Antibody mutations at the surface of a STAS-like protein

The surface this antibody Fv covers takes in a strand near the target's N-terminus, nearby helices and an adjoining loop. The target is a STAS-like domain-containing protein from Weeksellaceae, possibly just one domain of it. Every structure and outcome here reflects a computer's prediction of the interface, and none comes from an experiment.

Target sequence: MIYNLMATLYIKDFSTTPGVRSRDEGPYSGEEFRNTILEPAIRESLKSGEKIKVVLDGTLGYATSFLEEVFGGIVRSFGYDNIKRLIEVVSIQRPYYIDDVNEYMNDAKNMGRAVR

Starting antibody: VH: QVQLQQSDAELVKPGASVKISCKASGYIFTIYAIHWAKQKPEQGLEWIGYIQPAEGNTKYNEKFKGKATLTADKSSSTAYMQLNSLTSEDSAVYFCKRRPVLHWGQGTTLTVSS VL: DIQMTQSPASLSVSVGETVTITCRASENIDDQLAWYQQKQGKSPQLLVYAADFLADGVPSRFSGSGSGTQYSLKINSLQSEDFGSYYCQHVYSDTLTFGGGTRLEIK

Backbone model:
């Protein structure tokens, strides 16, 4: 049974208008979200086993580069098996983002991984 | 570092109400739900409910509906639990916690005595 | 709500013995179970998460096991600092019920 809940990260609380990939390109970047919010939460979850639900709803949308930086980035940082075990992505308003995120995670799986 | 700082111990009379606070620091308050648990002396832990501060939505253990009311103030990063119509059965230590298994507050002792 | 049945309620044992505490969930919780140790006057401390993973800093004499609806916490070679109370908790749903607890006393 898919049940949620424990940590629930709403990207809209970071920004309702998320930016692009890198901090150098502008504010509210995928790099900023990944490094300052999502990866710290993942490190806590590696210690506790608690799953993280990442909710994409409530923003004006996402650049491809934002989503790849965030979701490809965590796979590159922590490894695909850890991320699939710990991360659930929710996008009810725009379900096609789930396909995009899965693609980015699968592509990053083949580039390498770190397990801690 | 994540901290959950709870308000001081309370000594109250039966029939009164009390409001226990849980001030969060070290993270963005609205991202995680705040849960509450009750522990009577020499007894187990009971889950009371949670509040998700972003939208204010709550869920309660059926046993505590009508007894407990959970609120949150985003501007002060503080969650609150109000307990009404107090009896000696409400004497307990109450914990707030972030995340289901990590980050517990230090506990607030409530003593209801005539 | 998922009910958690924990046993035994209390136990008196000697240092060096092996202790097993059990927890049964009223429905499958898919290994989403935590074990806590609580010393008198303190907040609960995480021992085991996801049924069988030790939290950071927990001695290897502790181990968790189980699946589905049946779970156990085992303490090998009990030490005097292991005295206290132990609780299981499911984290399978947003209604986080606890087991009734086990008070571990050292003879």
């Amino acid at each position: 049974m898919i049940y949620n809940l424990m940590a629930t990260l709403y990207i809209k609380d970071f920004s309702t208008t998320p930016g692009v990939r890198s901090r150098d390109e502008g504010p509210y970047s995928g790099e900023e979200f990944r490094n300052t919010i999502l990866e710290p939460a993942i490190r806590e979850s590696l210690k506790s086993g608690e799953k993280i639900k990442v909710v994409l709803d409530g923003t004006l949308g996402y650049a491809t580069s934002f989503l790849e930086e965030v979701f490809g980035g965590i796979v590159r940082s922590f490894g695909y098996d850890n991320i699939k075990r710990l991360i659930e992505v929710v996008s009810i308003q725009r379900p096609y983002y789930i396909d995009d995120v899965n693609e980015y995670m699968n592509d990053a799986k083949n580039m390498g991984r770190a397990v801690r | 570092q994540v901290q959950l700082q709870q308000s001081d111990a309370e000594l109250v009379k039966p029939g009164a109400s009390v409001k226990i606070s849980c001030k969060a620091s070290g993270y963005i308050f609205t991202i995680y739900a705040i849960h509450w648990a009750k522990q009577k002396p020499e007894q187990g832990l009971e889950w009371i409910g949670y509040i998700q501060p972003a939208e204010g939505n709550t869920k309660y253990n059926e046993k505590f509906k009508g007894k407990a009311t959970l609120t949150a103030d985003k501007s002060s990063s503080t969650a609150y639990m109000q307990l009404n119509s107090l009896t000696s059965e409400d004497s307990a230590v109450y914990f707030c916690k972030r995340r289901p298994v990590l980050h517990w507050g230090q506990g607030t002792t409530l003593t209801v005595s005539s | 709500d998922i009910q958690m049945t924990q046993s035994p309620a209390s136990l008196s044992v000697s240092v060096g013995e092996t202790v097993t505490i059990t927890c049964r969930a009223s429905e499958n919780i898919d290994d989403q179970l935590a074990w806590y140790q609580q010393k008198q006057g303190k907040s609960p401390q995480l021992l085991v998460y996801a049924a069988d993973f030790l939290a950071d800093g927990v001695p290897s004499r502790f181990s968790g096991s189980g699946s589905g609806t049946q779970y156990s916490l085992k303490i090998n070679s009990l030490q005097s600092e292991d005295f206290g109370s132990y609780y299981c908790q499911h984290v399978y749903s947003d209604t986080l019920t606890f087991g009734g607890g086990t008070r571990l006393e050292i003879k």

Residues marked heavy or light belong to the antibody, and all others to the target. Numbering runs sequentially along each chain. At the start, heavy CDR-H1 lies against A7, L9, D13 and I37, CDR-H3 meets E44, S45, S48 and E50, and light Y49 covers L46 through G49. Each variant is made from the running best and compared with it.

1. Suppose heavy A33Y were present: would the antibody be predicted to bind more poorly? No, far better. The alanine in CDR-H1 has no lasting contact, whereas the tyrosine rests on L5, M6 and A7, hydrogen-bonds to T8 and pairs its backbone with that of M6. The pose shifts, and heavy E55 reaches Y10. A broad ring with a polar tip seems well suited to this stretch. The variant becomes the running best.

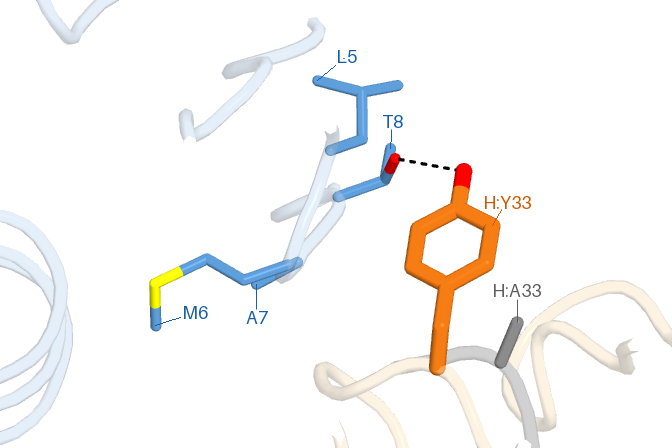
Heavy A33Y beside L5, M6, A7 and T8, with the old side chain gray, the new one orange and target residues blue. Throughout, dashed lines are the polar contacts of just the one model drawn; a bond that most other predictions lack is treated as absent in the text.

2. Is predicted binding diminished with heavy R99G and heavy P100T? No, it is greatly enhanced. In CDR-H3, the glycine gives up the arginine's salt bridge to E50 and its packing on N4 through M6. The threonine trades proline's contacts with M6 and E44 for hydrogen bonds to N4 and E50. Less bulk may let the loop settle, though this variant cannot apportion the credit. Both mutations are carried forward.

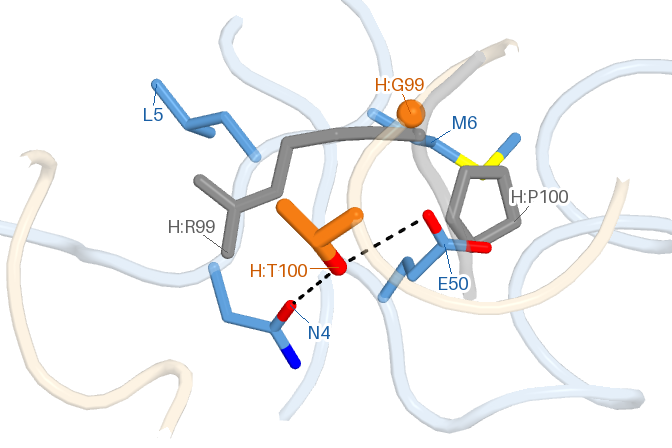
Heavy R99G and P100T near N4, L5, M6 and E50, with the old antibody laid onto the new pose.

3. I'm tempted to drop light D94G from the panel; would I miss a better predicted binder? No, drop it, as predicted binding declines sharply. The aspartate in CDR-L3 only grazes Y3, yet with glycine there is no reliable placement on the target. So small a contact does not explain this, although glycine might loosen the loop.

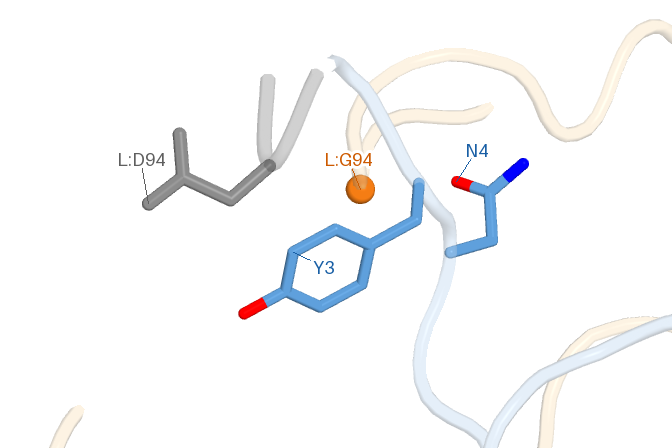
Light D94G near Y3 and N4.

4. Might light S93K with light L96Q be expected to bind more poorly? Yes, poorer binding is expected. The serine brushes Y3, the lysine brushes I2 and N4, and light position 96 has no steady contact either way. Elsewhere, heavy Q52 gains a hydrogen bond to Y10, but heavy T100 loses one to N4 and heavy V101 one to E50. The harm may be indirect, and the pair is set aside.

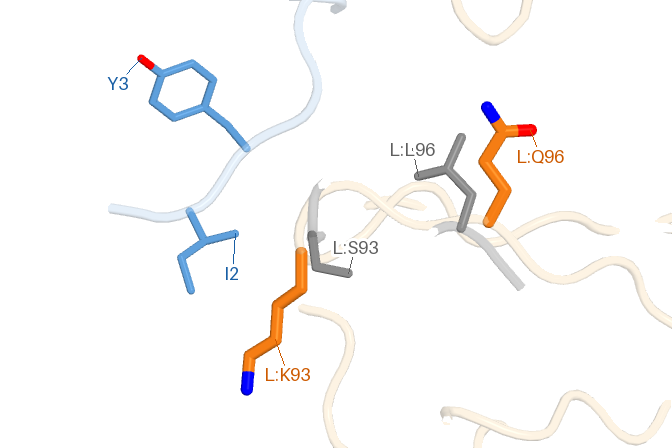
Light S93K and L96Q with I2 and Y3.

5. How do heavy Y32Q and light D56R alter the modelled interaction? They greatly diminish it, leaving no trustworthy pose. The tyrosine in the running best lies on M6 and A7, while the aspartate hardly reaches K47. Removing the ring could cost packing, and arginine could repel K47, but the two effects cannot be separated.

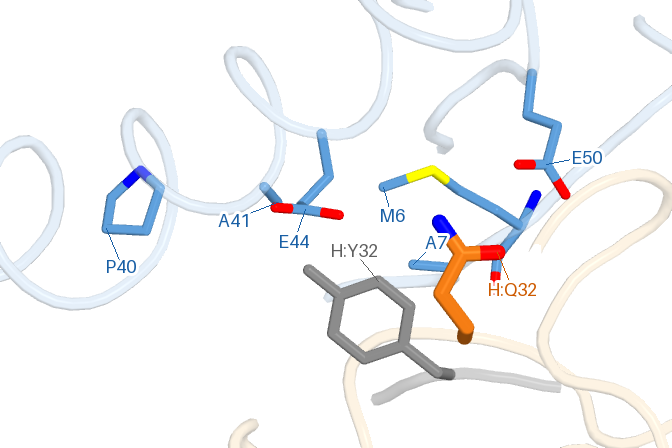
Heavy Y32Q near M6, A7 and E44, with the variant laid onto the earlier design's pose.

6. Could you check whether heavy Y32W, Y33A and G99I give the target a stronger predicted partner? They give it a much weaker one. In a shifted pose, the tryptophan reaches A7, A41, E44, S45, E50 and I52, and the isoleucine meets L5, S48 and E50. The alanine, however, loses all of heavy Y33's hold on L5 through T8. Given the first variant, that loss is a likely contributor.

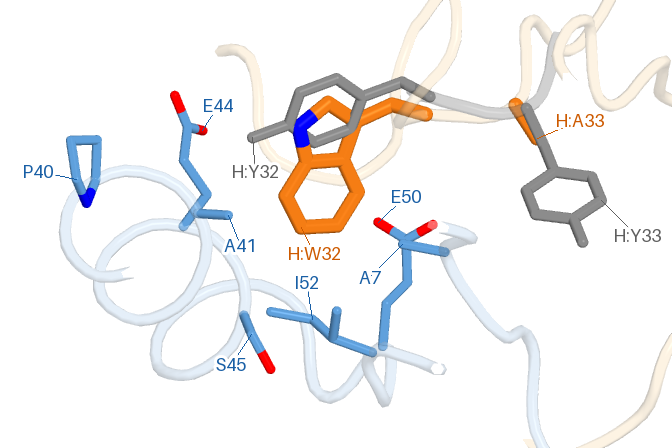
Heavy Y32W and Y33A with A7, A41, E44, S45, E50 and I52.

7. Suppose heavy V101H were present: would predicted binding suffer? Yes, severely. Like the valine, the histidine packs against E50 and hydrogen-bonds to it through the backbone, and it adds contact with S48. These contacts do not account for the decline. Perhaps a compact, branched side chain supports CDR-H3 better than a larger polar ring.

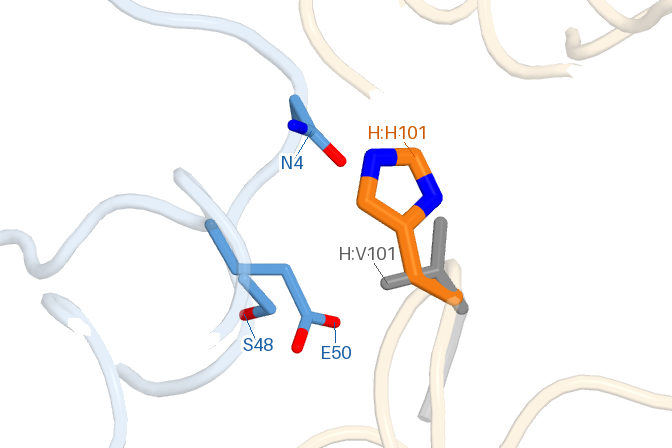
Heavy V101H beside N4, S48 and E50.

8. Is computed binding diminished with heavy Y32W and light D94L? Yes, greatly, and no dependable pose emerges. The mutations replace the tyrosine on M6 and A7 and the aspartate at the fringe near Y3. Since light D94G is damaging by itself, losing that aspartate may matter again, so the tryptophan cannot be singled out.

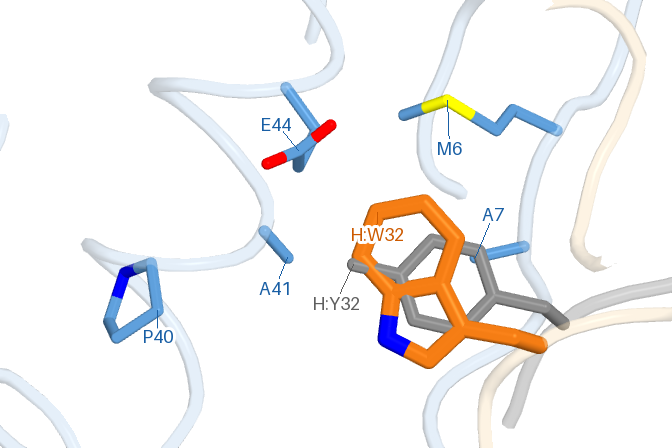
Heavy Y32W near M6, A7, A41 and E44.

9. Would I miss a better predicted binder by skipping heavy I31N, heavy N57Y and light Y49G? No, this variant is predicted to bind far worse. Heavy N31 keeps the isoleucine's backbone bond to T8 and contact with L9, while heavy Y57 loses the asparagine's faint touch on Y10. Light G49 only grazes K47, where the tyrosine covers K47 through G49 and hydrogen-bonds to the L46 backbone. Heavy L102 also leaves S48. Uncovering this patch is a plausible cause.

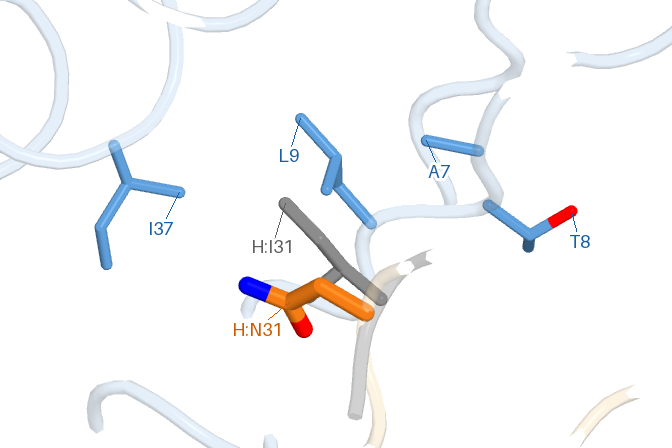
Heavy I31N beside A7, T8, L9 and I37.

10. Might heavy I34M, heavy Q52E and light S93K be expected to bind more poorly? No, together they should bind better. In CDR-H2, the glutamine scarcely reaches T8 and Y10, but the glutamate packs against Y10 and hydrogen-bonds to it, as suits a carboxylate beside a tyrosine. Heavy position 34 stays out of steady contact, and light position 93 still just brushes Y3. The glutamate offers the clearest explanation, though it is not tested alone. All three join the running best.

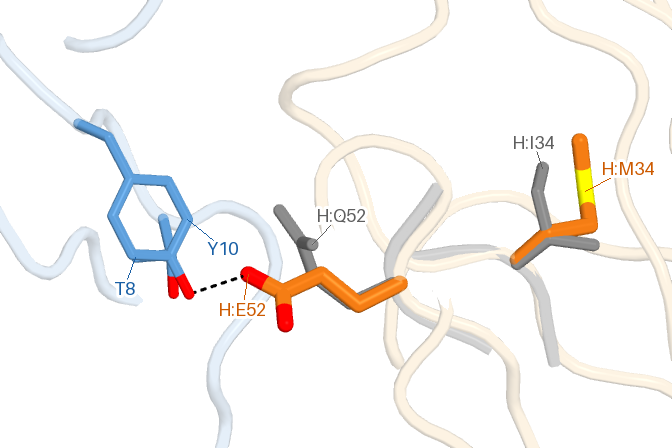
Heavy Q52E and I34M with T8 and Y10.

11. How do heavy E55I and light V91M change the predicted interaction? They weaken it. The glutamate lies on Y10 and forms a salt bridge with K12, albeit close to the like-charged D13, whereas the isoleucine only skims Y10. The methionine keeps the valine's packing on N4 but not its backbone hydrogen bond. Either lost polar link could be responsible.

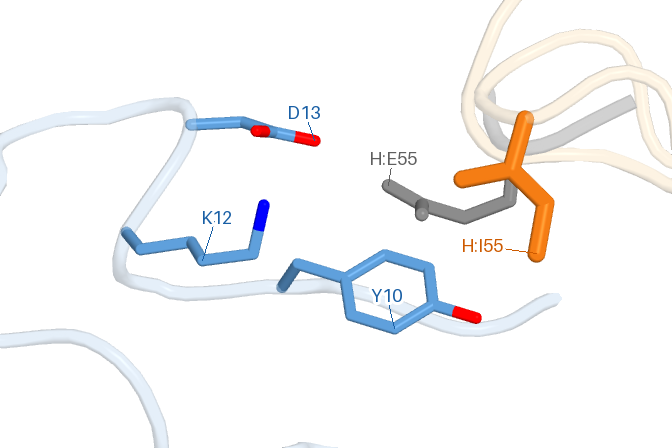
Heavy E55I beside Y10, K12 and D13.

12. Could you check whether heavy E55I with heavy R98N makes a stronger predicted partner? It makes a far weaker one, with no convincing pose. Both salt bridges go, from heavy E55 to K12 and from heavy R98 to E44. The drop exceeds that of the previous variant, which hints that the arginine matters, although the accompanying mutations differ.

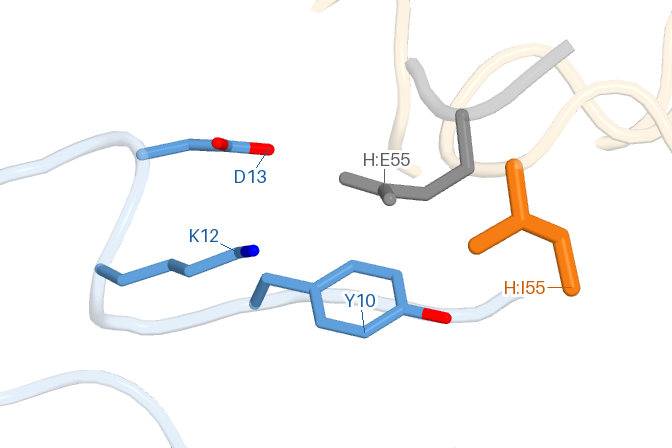
Heavy E55I with Y10, K12 and D13.

13. Suppose heavy T100D, heavy L102G and light Y49V were present: would modelled binding be poorer? Yes, much poorer, and the antibody cannot be placed reliably. The threonine's bonds to N4 and E50, the leucine's contact with S48 and the tyrosine's cover over K47 through G49 are all at stake. Aspartate might also repel E50, but no one mutation can be blamed.

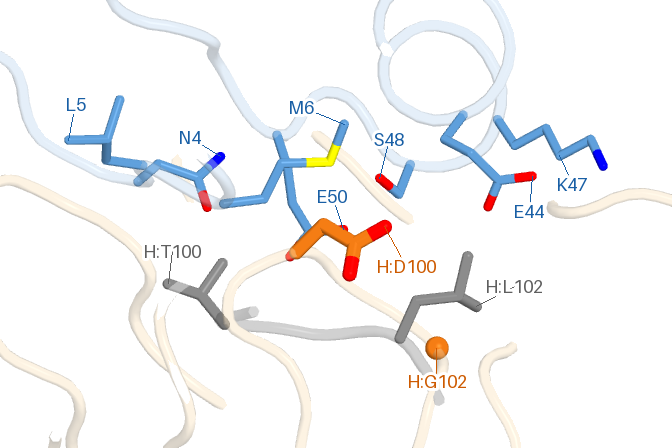
Heavy T100D and L102G near N4, S48 and E50, with the variant laid onto the earlier design's pose.

14. Is predicted binding diminished with heavy R98N and L102S? Yes, sharply, and the pose is uncertain. Asparagine cannot replace the arginine's salt bridge to E44, and serine offers little of the leucine's surface against S48. Both losses probably loosen CDR-H3 on the helix, in unknown proportions.

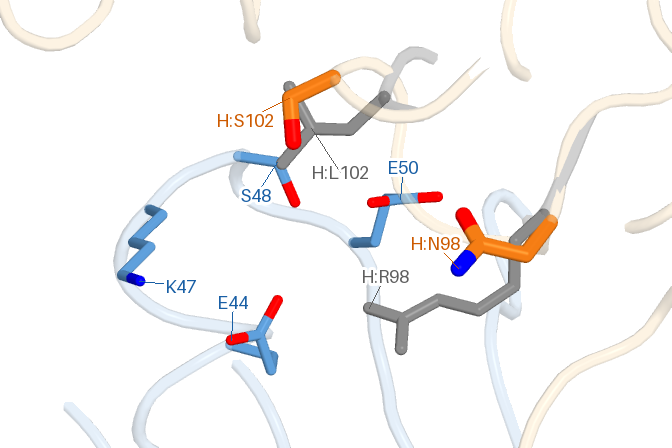
Heavy R98N and L102S near E44, K47, S48 and E50, with the variant laid onto the earlier design's pose.

15. If I leave out light K93S, do I miss a better predicted binder? No, it should bind about the same, and the lysine stays. Either side chain merely brushes Y3. This reversal suggests that the tenth variant owes its gain to the heavy mutations, and that light L96Q is the likelier problem in the fourth.

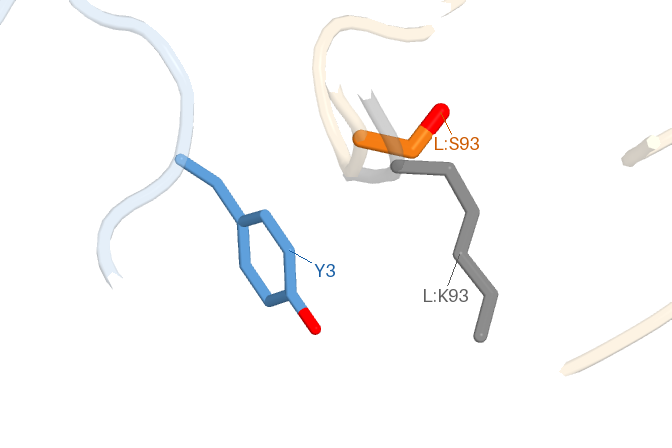
Light K93S beside Y3.

16. Might heavy G99K with light Y49S be expected to bind more poorly? Yes, far more poorly. The lysine, like the glycine, hardly contacts M6 or E50, and the serine exchanges the tyrosine's broad packing for a hydrogen bond to the S48 backbone. The pose shifts, bringing light F53 onto S48 and G49 while heavy I31 and Y33 lose their backbone bonds to T8 and M6. The new contacts apparently cannot compensate.

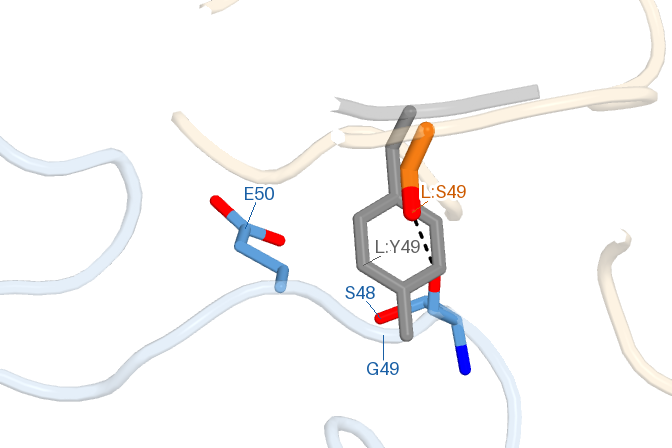
Light Y49S beside S48, G49 and E50, with the old antibody laid onto the new pose.

17. How does heavy T100P alter the computed interaction? It leaves its strength about the same, and the threonine is retained. Proline gives up the hydrogen bonds to N4 and E50 but packs against N4, L5, M6 and E50. Packing can apparently stand in for those bonds, which points to heavy R99G as the likelier source of the second variant's gain.

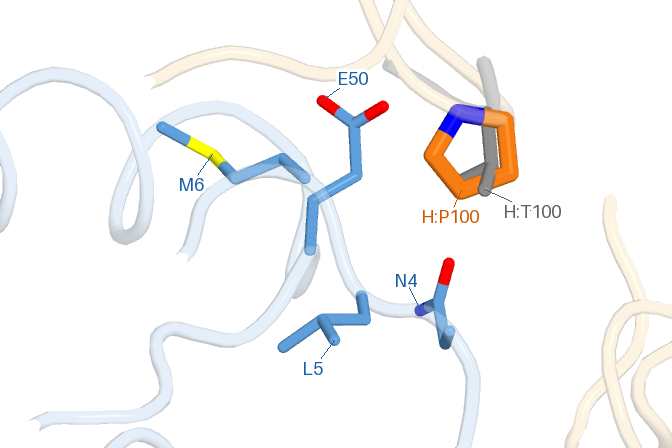
Heavy T100P among N4, L5, M6 and E50.

The best design overall is the tenth variant, carrying heavy A33Y, I34M, Q52E, R99G and P100T with light S93K. Its interface is modelled with confidence, and it is predicted to bind far better than the starting antibody.

Final antibody: VH: QVQLQQSDAELVKPGASVKISCKASGYIFTIYYMHWAKQKPEQGLEWIGYIEPAEGNTKYNEKFKGKATLTADKSSSTAYMQLNSLTSEDSAVYFCKRGTVLHWGQGTTLTVSS VL: DIQMTQSPASLSVSVGETVTITCRASENIDDQLAWYQQKQGKSPQLLVYAADFLADGVPSRFSGSGSGTQYSLKINSLQSEDFGSYYCQHVYKDTLTFGGGTRLEIK

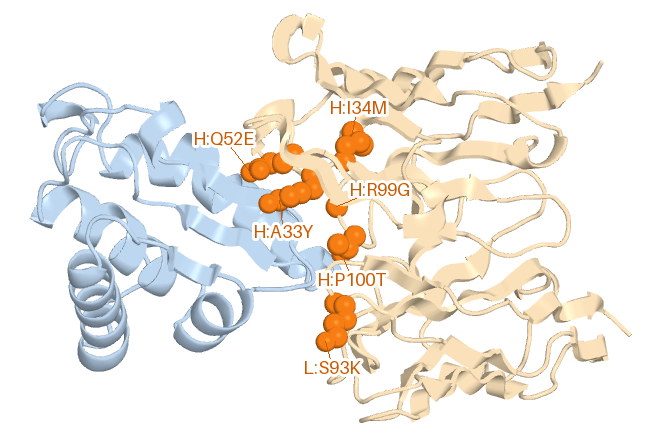
The whole final complex, with the target pale blue, the antibody pale orange and side chains that differ from the start as orange spheres.

So what does this target want? The predictions most clearly favor tyrosine at heavy 33, lying along L5 through T8, with heavy I31 and Y32 on the same stretch. In CDR-H3 they favor glycine at heavy 99, threonine or proline at heavy 100, and compact valine at heavy 101 against E50. Evidence from combined mutations also supports glutamates at heavy 52 and 55 for Y10 and K12, arginine at heavy 98 for E44, and heavy L102 and light Y49 over the patch around S48.

The predictions argue against histidine at heavy 101, replacing light D94, and combinations that remove the salt bridges or shrink light Y49. Light position 93 accepts either serine or lysine. Added contacts alone do not assure better predicted binding, particularly when the hold on L5 through T8 is lost.